Student: The target is a DUF4304 domain-containing protein from a Gammaproteobacteria bacterium.

Target sequence: MRDPSHPHPFAMEYLEQLVTEWYEYKGYFVRRDLWVGLEPDGSYECELDVVAYHTEDNHLVQIEILRDALSWASREDHFRTKFDAGRKYLHRMVAASPPPTLEQIALIGLEERARRRAIAGARIVWIPDLLAMIFGQLRAIAMASNVAPDRWPLLHTLHYVAEYRETVCDVLMPAEARRTT

Starting minibinder sequence: MTYEEAKAELDRVAQEAKTIPKDNREFQHRVDRALLHVVFVYDATSTSPDKPEEIQQLHQRAFALFLKVSNQ

A model of the two together, with the target as the first chain:
């Protein structure tokens, strides 16, 4: 049963879906809404947004997503709860020797002018940073190669943007502004 | 939670995985619970100098099923 205090599931799922597609594209197995910290009564201590695992690299990634305009103190509390749980439980779920390395990422939807690069022990990724990483990969790949198939609709859509970047730039960057760059 | 209880749950969900689609979120959560129960048993033996081979193999089986129902 959905918590009425949470945003509409469809809106929140788009950032999670994009991150999911990006890590699947990179060869990771990805799970969303992963419950950790099982209690004897069947309840769970915490729900993690996105957990990705790359078998060949033995690399775990936990991505927590926050779009709300909160104070840094409130953001810190939110992320600390999630990342502490990830540090406590995720390595135990992986049956690998040696234990996986864990990377923790805070994906924050509203970019601020603050120069903060980390929160609660995790690296901050802002939406522009995520897009830059994705386009950095997609810009070099011909659309005809079909590396982002129908199962990755967001990534596929971004690949069209990369393919037809001149058209997109003509619309988004007025000719006057482009002359000065 | 005992080894036998965790193994029985894992065996049940592993059998169901043969017919239930891997993108079924409710089934994915049942696989997650089975894995977490195995981890409970595995951690309960982590303070022992000898971790029985069958517990290690059960953990490997549970994690393999977890990956199998995950998208890649």
């Amino acid at each position: 049963m959905r918590d009425p205090s949470h945003p509409h599931p469809f809106a929140m799922e788009y950032l999670e879906q994009l991150v999911t597609e990006w890590y699947e594209y990179k060869g990771y197995f990805v799970r969303r809404d992963l419950w950790v910290g099982l209690e004897p009564d069947g309840s769970y201590e915490c729900e993690l947004d996105v957990v990705a695992y790359h078998t060949e690299d033995n690399h775990l990634v936990q991505i927590e997503i926050l779009r709300d305009a909160l104070s840094w103190a409130s953001r810190e509390d939110h992320f600390r709860t999630k990342f502490d749980a990830g540090r406590k439980y995720l390595h135990r779920m992986v049956a690998a020797s040696p234990p996986p390395t864990l990377e923790q990422i805070a994906l924050i939807g509203l970019e601020e002018r603050a120069r903060r690069r980390a929160i609660a022990g995790a690296r901050i990724v802002w939406i522009p940073d995520l897009l830059a990483m994705i386009f950095g990969q997609l810009r070099a790949i011909a659309m005809a190669s079909n590396v982002a198939p129908d199962r990755w609709p967001l990534l596929h859509t971004l690949h069209y943007v990369a393919e037809y970047r001149e058209t997109v730039c003509d619309v988004l960057m007025p000719a006057e502004a482009r002359r000065t760059t | 939670m005992t080894y036998e209880e965790a193994k029985a749950e894992l065996d049940r969900v592993a059998q169901e995985a043969k017919t239930i689609p891997k993108d079924n979120r409710e089934f994915q959560h049942r696989v997650d619970r089975a894995l977490l129960h195995v981890v409970f048993v595995y951690d309960a033996t982590s303070t022992s100098p000898d971790k029985p081979e069958e517990i290690q193999q059960l953990h490997q089986r549970a994690f393999a099923l977890f990956l199998k129902v995950s998208n890649q």

All structures and binding effects here come from prediction, not measurement.

The first mutant changes the binder's Leu36 to Lys, Phe63 to Tyr, Leu67 to Asp and Asn71 to Asp. My colleague thinks it binds more poorly than the parent sequence. Is that true?

Tutor: Yes, it is predicted to bind far more poorly, so the parent stays. In the parent, Leu36 rests against target Leu38, Tyr44 and Met93, Phe63 against target Tyr53, Met93, Val94 and Ala95, and Leu67 against target Phe29. Asn71 forms a backbone hydrogen bond with target Val30. The mutant has no reliable placement, but putting charges and a hydroxyl on largely nonpolar surfaces is plausibly costly.

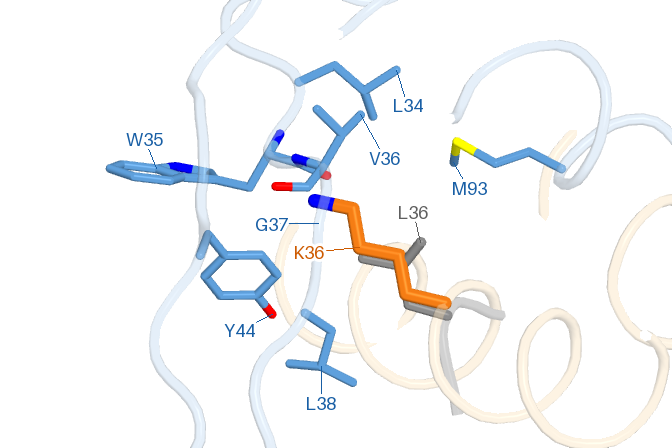
Leu36 to Lys, overlaid on the parent pose near target Leu38, Tyr44 and Met93, with the old side chain gray, the new one orange and target residues blue. Here and below, any dashes link polar atoms that lie close in one sampled model; the text follows the consensus of the predictions, so the two can differ.

Student: Do Phe66 to His, Leu67 to Lys, Asn71 to Arg and Gln72 to Lys make a weaker binder?

Tutor: Yes, a much weaker one in the predictions, and we keep the parent. There, Phe66 lies against target Arg31 and Leu34, while Gln72 touches target Tyr28 and Phe29 and hydrogen-bonds to the target's Gly27 backbone. The mutant's position is uncertain. It may suffer from trading hydrophobic contact for positive charge near target Arg31.

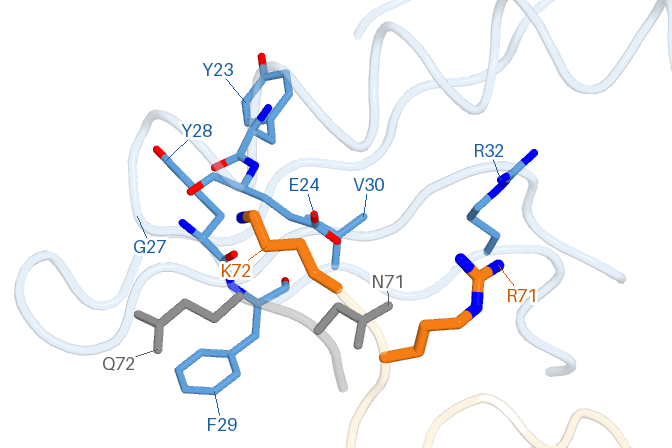
Gln72 to Lys and Asn71 to Arg, overlaid on the parent pose near target Glu24, Gly27, Tyr28, Phe29 and Val30.

Student: Compare the parent with a mutant carrying Asp32 to Ser, Leu35 to Met, His37 to Trp and Gln72 to Asn. Which binds more tightly?

Tutor: The parent is predicted to, by a wide margin. Its Asp32 forms a salt bridge with target Arg31, Leu35 meets target Met93, and His37 meets target Leu38. Serine cannot supply that charge pairing, but with several mutations and no dependable pose, the cause stays open.

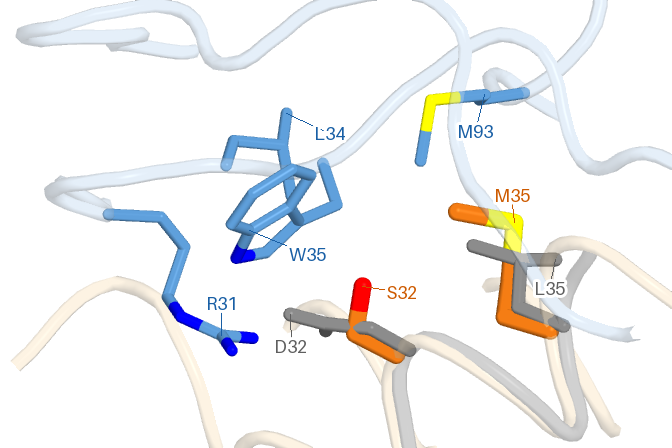
Asp32 to Ser and Leu35 to Met, overlaid on the parent pose near target Arg31, Leu34 and Met93.

Student: My colleague expects poorer binding from Phe63 to Met with Gln72 to Asn. Do you agree?

Tutor: The predictions do, with a large drop, so the parent stands. No convincing complex emerges. Flexible methionine may cover the target patch around Tyr53 and Val94 less well than a flat ring, and the shorter asparagine may fall short of target Gly27.

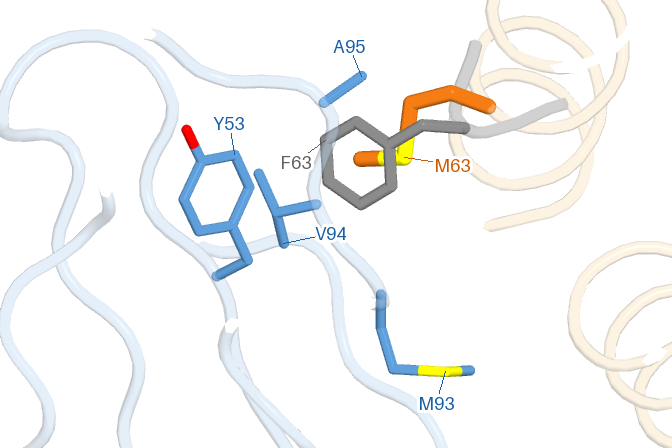
Phe63 to Met, with target Tyr53, Met93, Val94 and Ala95.

Student: Do Val39 to Tyr and Gln72 to Trp weaken binding?

Tutor: Yes, the computed loss is large, and neither is kept. The parent's compact Val39 sits against target Arg92. Big rings there and at the binder's tip might crowd the target, though the mutant cannot be placed well enough to tell.

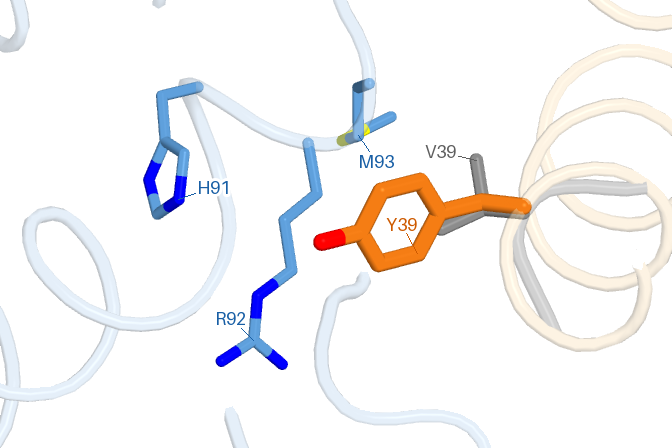
Val39 to Tyr, overlaid on the parent pose near target His91, Arg92 and Met93.

Student: Which binds more tightly, the parent or a mutant with Glu16 to Ala and His29 to Gln?

Tutor: The mutant is predicted to, and it becomes the parent sequence. Position 16, in the first helix, has no lasting target contact before or after. His29, in the second helix, leans on target Trp35, whereas Gln29 holds no stable contact. The backbone hydrogen bond between binder Gln28 and target Arg31 also goes, so the contacts do not explain the gain.

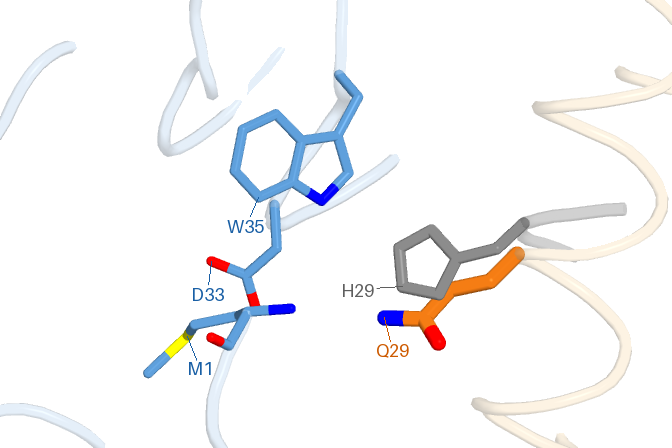
His29 to Gln, with target Asp33 and Trp35.

Student: Is my colleague right that Leu36 to Phe with Phe66 to Trp binds more poorly than this parent?

Tutor: Yes, far more poorly by prediction, so both are dropped. In this parent, Leu36 nestles against target Trp35, Tyr44 and Met93, and Phe66 against target Arg31 and Leu34. Both replacements are hydrophobic but larger, which suggests limited room, although there is no trustworthy pose to confirm it.

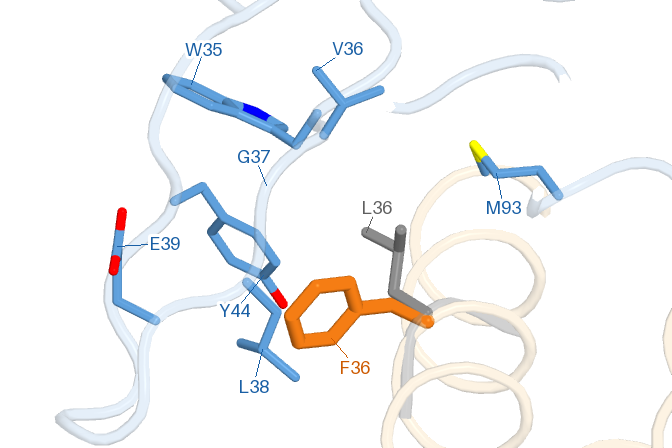
Leu36 to Phe, overlaid on the parent pose near target Trp35, Leu38, Tyr44 and Met93.

Student: Do Val13 to Ala and Leu36 to Gln make a weaker binder?

Tutor: No, a stronger one is predicted, and both carry forward. Position 13 has no regular target contact either way. Gln36 trades leucine's packing for hydrogen bonds to the backbone of target Trp35, Gly37 and Leu38, and rests against that Leu38. At the binder's tail, Asn71 gains a hydrogen bond to target Val30, and Gln72 to target Gly27 and Arg151. A neutral amide can both donate and accept hydrogen bonds, so it may suit this exposed backbone better than leucine, lysine or phenylalanine. Still, Ala13 could share the credit.

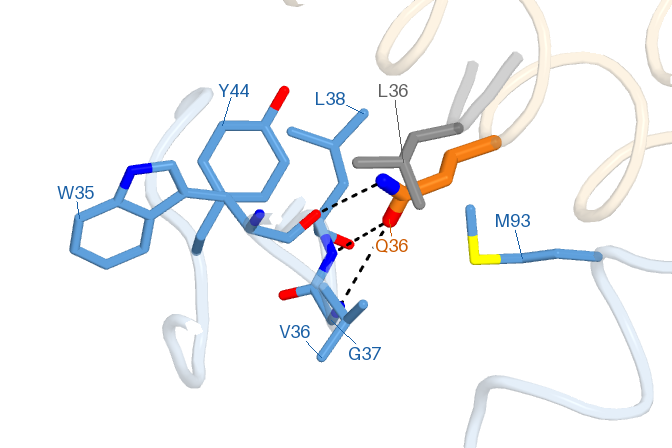
Leu36 to Gln, with target Trp35, Gly37 and Leu38.

Student: Set Gln28 to Glu with Phe63 to Trp against the parent. Which binds more tightly?

Tutor: The parent, by a large predicted margin, so it stays. Gln28 touches target Arg31, but Glu28 fails to hold that contact despite its complementary charge. Trp63 keeps target Tyr53, Met93 and Val94 but loses Ala95. The binder shifts, and its tail loses hydrogen bonds to target Val30 and Gly27. The larger ring may be pushing it out of register.

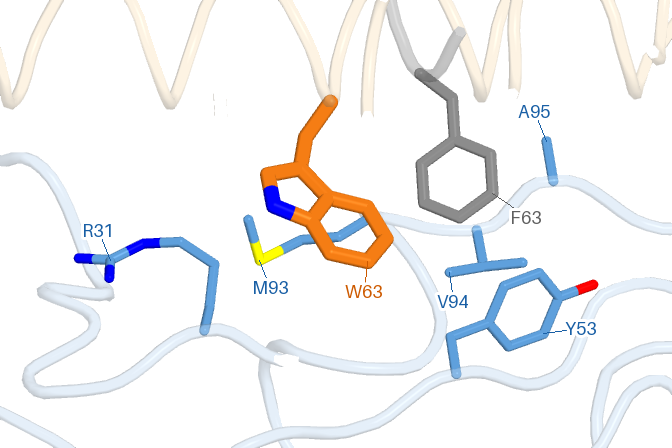
Phe63 to Trp, with target Tyr53, Met93, Val94 and Ala95.

Student: My colleague suspects Gln29 to Glu with Phe63 to Met binds more poorly. What is your opinion?

Tutor: The predictions show a steep decline, and the parent is unchanged. Position 29 only grazes the target either way. Met63 keeps target Tyr53 and Val94 but lets go of Met93 and Ala95. Binder Leu67 also loses target Tyr53, and Gln72 its bond to target Arg151. This supports the idea that methionine covers the patch incompletely.

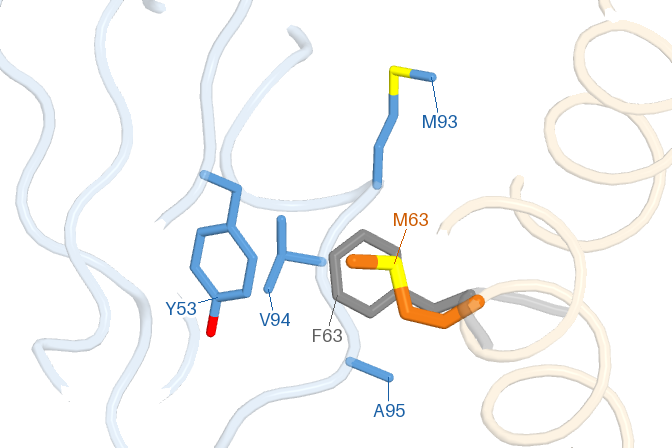
Phe63 to Met, with target Tyr53, Met93, Val94 and Ala95.

Student: Do Phe63 to Trp, Leu67 to Tyr, Ser70 to Glu and Asn71 to Glu weaken binding?

Tutor: Yes, greatly, according to the predictions, so none is kept. The parent's Leu67 touches target Phe29 and Tyr53, Ser70 target Phe29 and Arg31, and Asn71 target Glu24. The mutant finds no clear binding position. Added bulk and repulsion between binder Glu71 and target Glu24 are both possible causes.

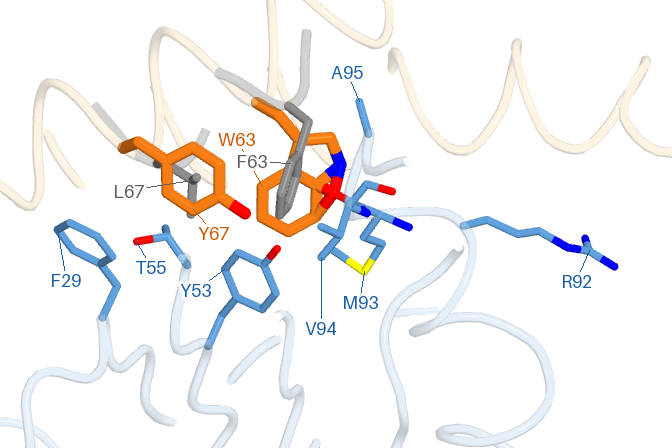
Phe63 to Trp and Leu67 to Tyr, with target Phe29, Tyr53, Met93 and Val94.

Student: Which binds more tightly, the parent or Leu35 to Arg with Phe66 to Trp?

Tutor: The parent is far ahead in predicted binding and remains our base. Arg35 keeps leucine's contact with target Met93 and adds a hydrogen bond to its backbone, while Trp66 retains target Arg31 but swaps Leu34 for Met93. Binder Asn71 picks up target Phe29. However, Gln36 loses its bonds to target Gly37 and Leu38, and His59 its bond to target Arg92. The new contacts apparently do not repay those losses.

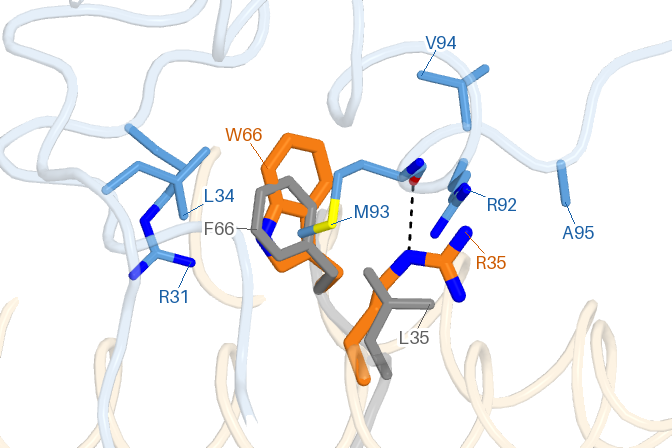
Phe66 to Trp and Leu35 to Arg, with target Arg31, Leu34 and Met93.

Student: My colleague thinks Phe40 to Ile, Tyr42 to Lys, Asp43 to Glu and Ser48 to Asp together bind more poorly. Is that so?

Tutor: No, this mutant is predicted to bind more strongly and becomes the parent. Ile40 meets target Leu38, where Phe40 had no lasting contact. Glu43 preserves aspartate's salt bridge to target Arg92 and also lies against that residue, probably thanks to its extra length. Positions 42 and 48 make no consistent target contact before or after. In the third helix, His59 gains a hydrogen bond to the target's Met93 backbone, and Gln60 reaches target Ala95. The gain belongs to the whole set.

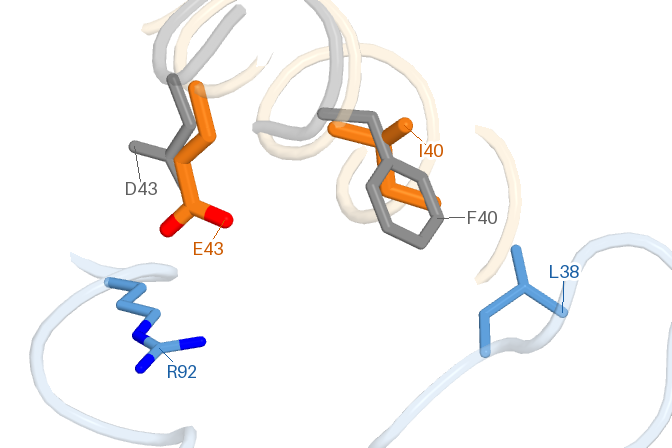
Asp43 to Glu and Phe40 to Ile, with target Leu38 and Arg92.

Student: Do Phe63 to Leu and Leu67 to Phe make a weaker binder?

Tutor: Yes, much weaker in the modelling, so the parent stays. Phe67 touches target Phe29 and Tyr53 just as leucine does, but Leu63 keeps only Val94 of its target patch. Binder Gln60, Asn71 and Gln72 also lose contacts. A ring at 67 seems no substitute for one at 63.

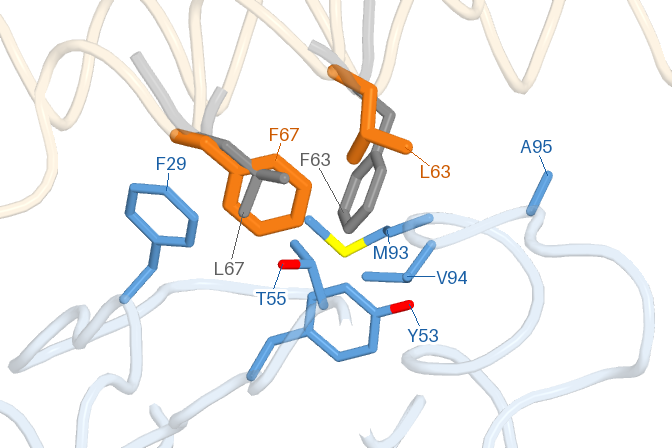
Phe63 to Leu and Leu67 to Phe, with target Phe29, Tyr53, Met93 and Val94.

Student: Compare the parent with Arg25 to Glu, Phe66 to Tyr, Leu67 to Tyr and Gln72 to His. Which binds more tightly?

Tutor: The parent is predicted to bind far more tightly. Its Arg25 sits near the like charge of target Arg31, but hydrogen-bonds to the backbone of target Arg32 and Asp33. Glu25 loses its hold on the target, as does His72. Tyr66 loses target Leu34, Tyr67 exchanges target Tyr53 for Thr55, and the binder shifts, breaking some hydrogen bonds from Gln36 and His59. Any relief from charge repulsion appears to be outweighed.

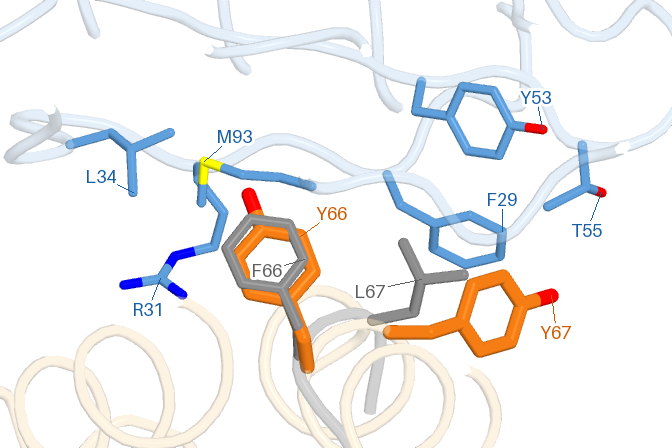
Leu67 to Tyr and Phe66 to Tyr, with target Phe29, Arg31, Leu34, Tyr53 and Thr55.

Student: Which design is best overall?

Tutor: The one carrying Val13 to Ala, Glu16 to Ala, His29 to Gln, Leu36 to Gln, Phe40 to Ile, Tyr42 to Lys, Asp43 to Glu and Ser48 to Asp. It is predicted to bind far better than the start, with a confidently modelled interface.

Final sequence: MTYEEAKAELDRAAQAAKTIPKDNREFQQRVDRALQHVVIVKEATSTDPDKPEEIQQLHQRAFALFLKVSNQ

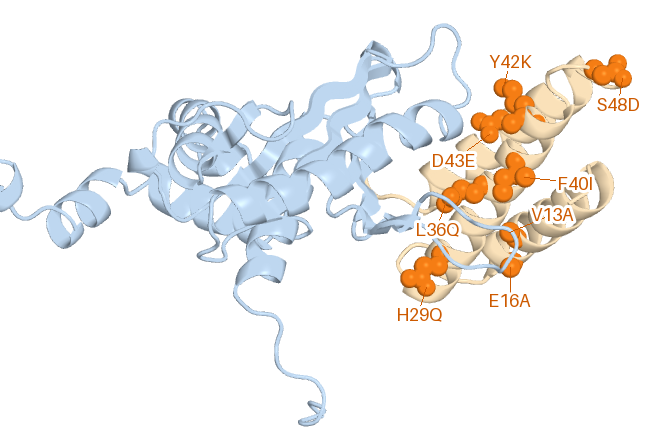
The final complex, with the target pale blue, the binder pale orange and side chains that differ from the start as orange spheres.

Student: What does this target want from a binder?

Tutor: The predictions favor a closely fitted hydrophobic face on the third helix: Phe63 on target Tyr53, Met93, Val94 and Ala95, Phe66 on target Arg31 and Leu34, and Leu67 on target Phe29 and Tyr53. On the second helix, they favor a neutral amide at 36 for the target's exposed backbone, aliphatic side chains at 35, 39 and 40, and acids at 32 and 43 facing target Arg31 and Arg92. Arg25, His59, Asn71 and Gln72 add hydrogen bonds to the target's backbone.

They disfavor replacing Phe63, larger rings at 66, charge or aromatic bulk at 36 and 67, and replacing Gln72. Because mutations always came in groups, these preferences are inferences from recurring patterns.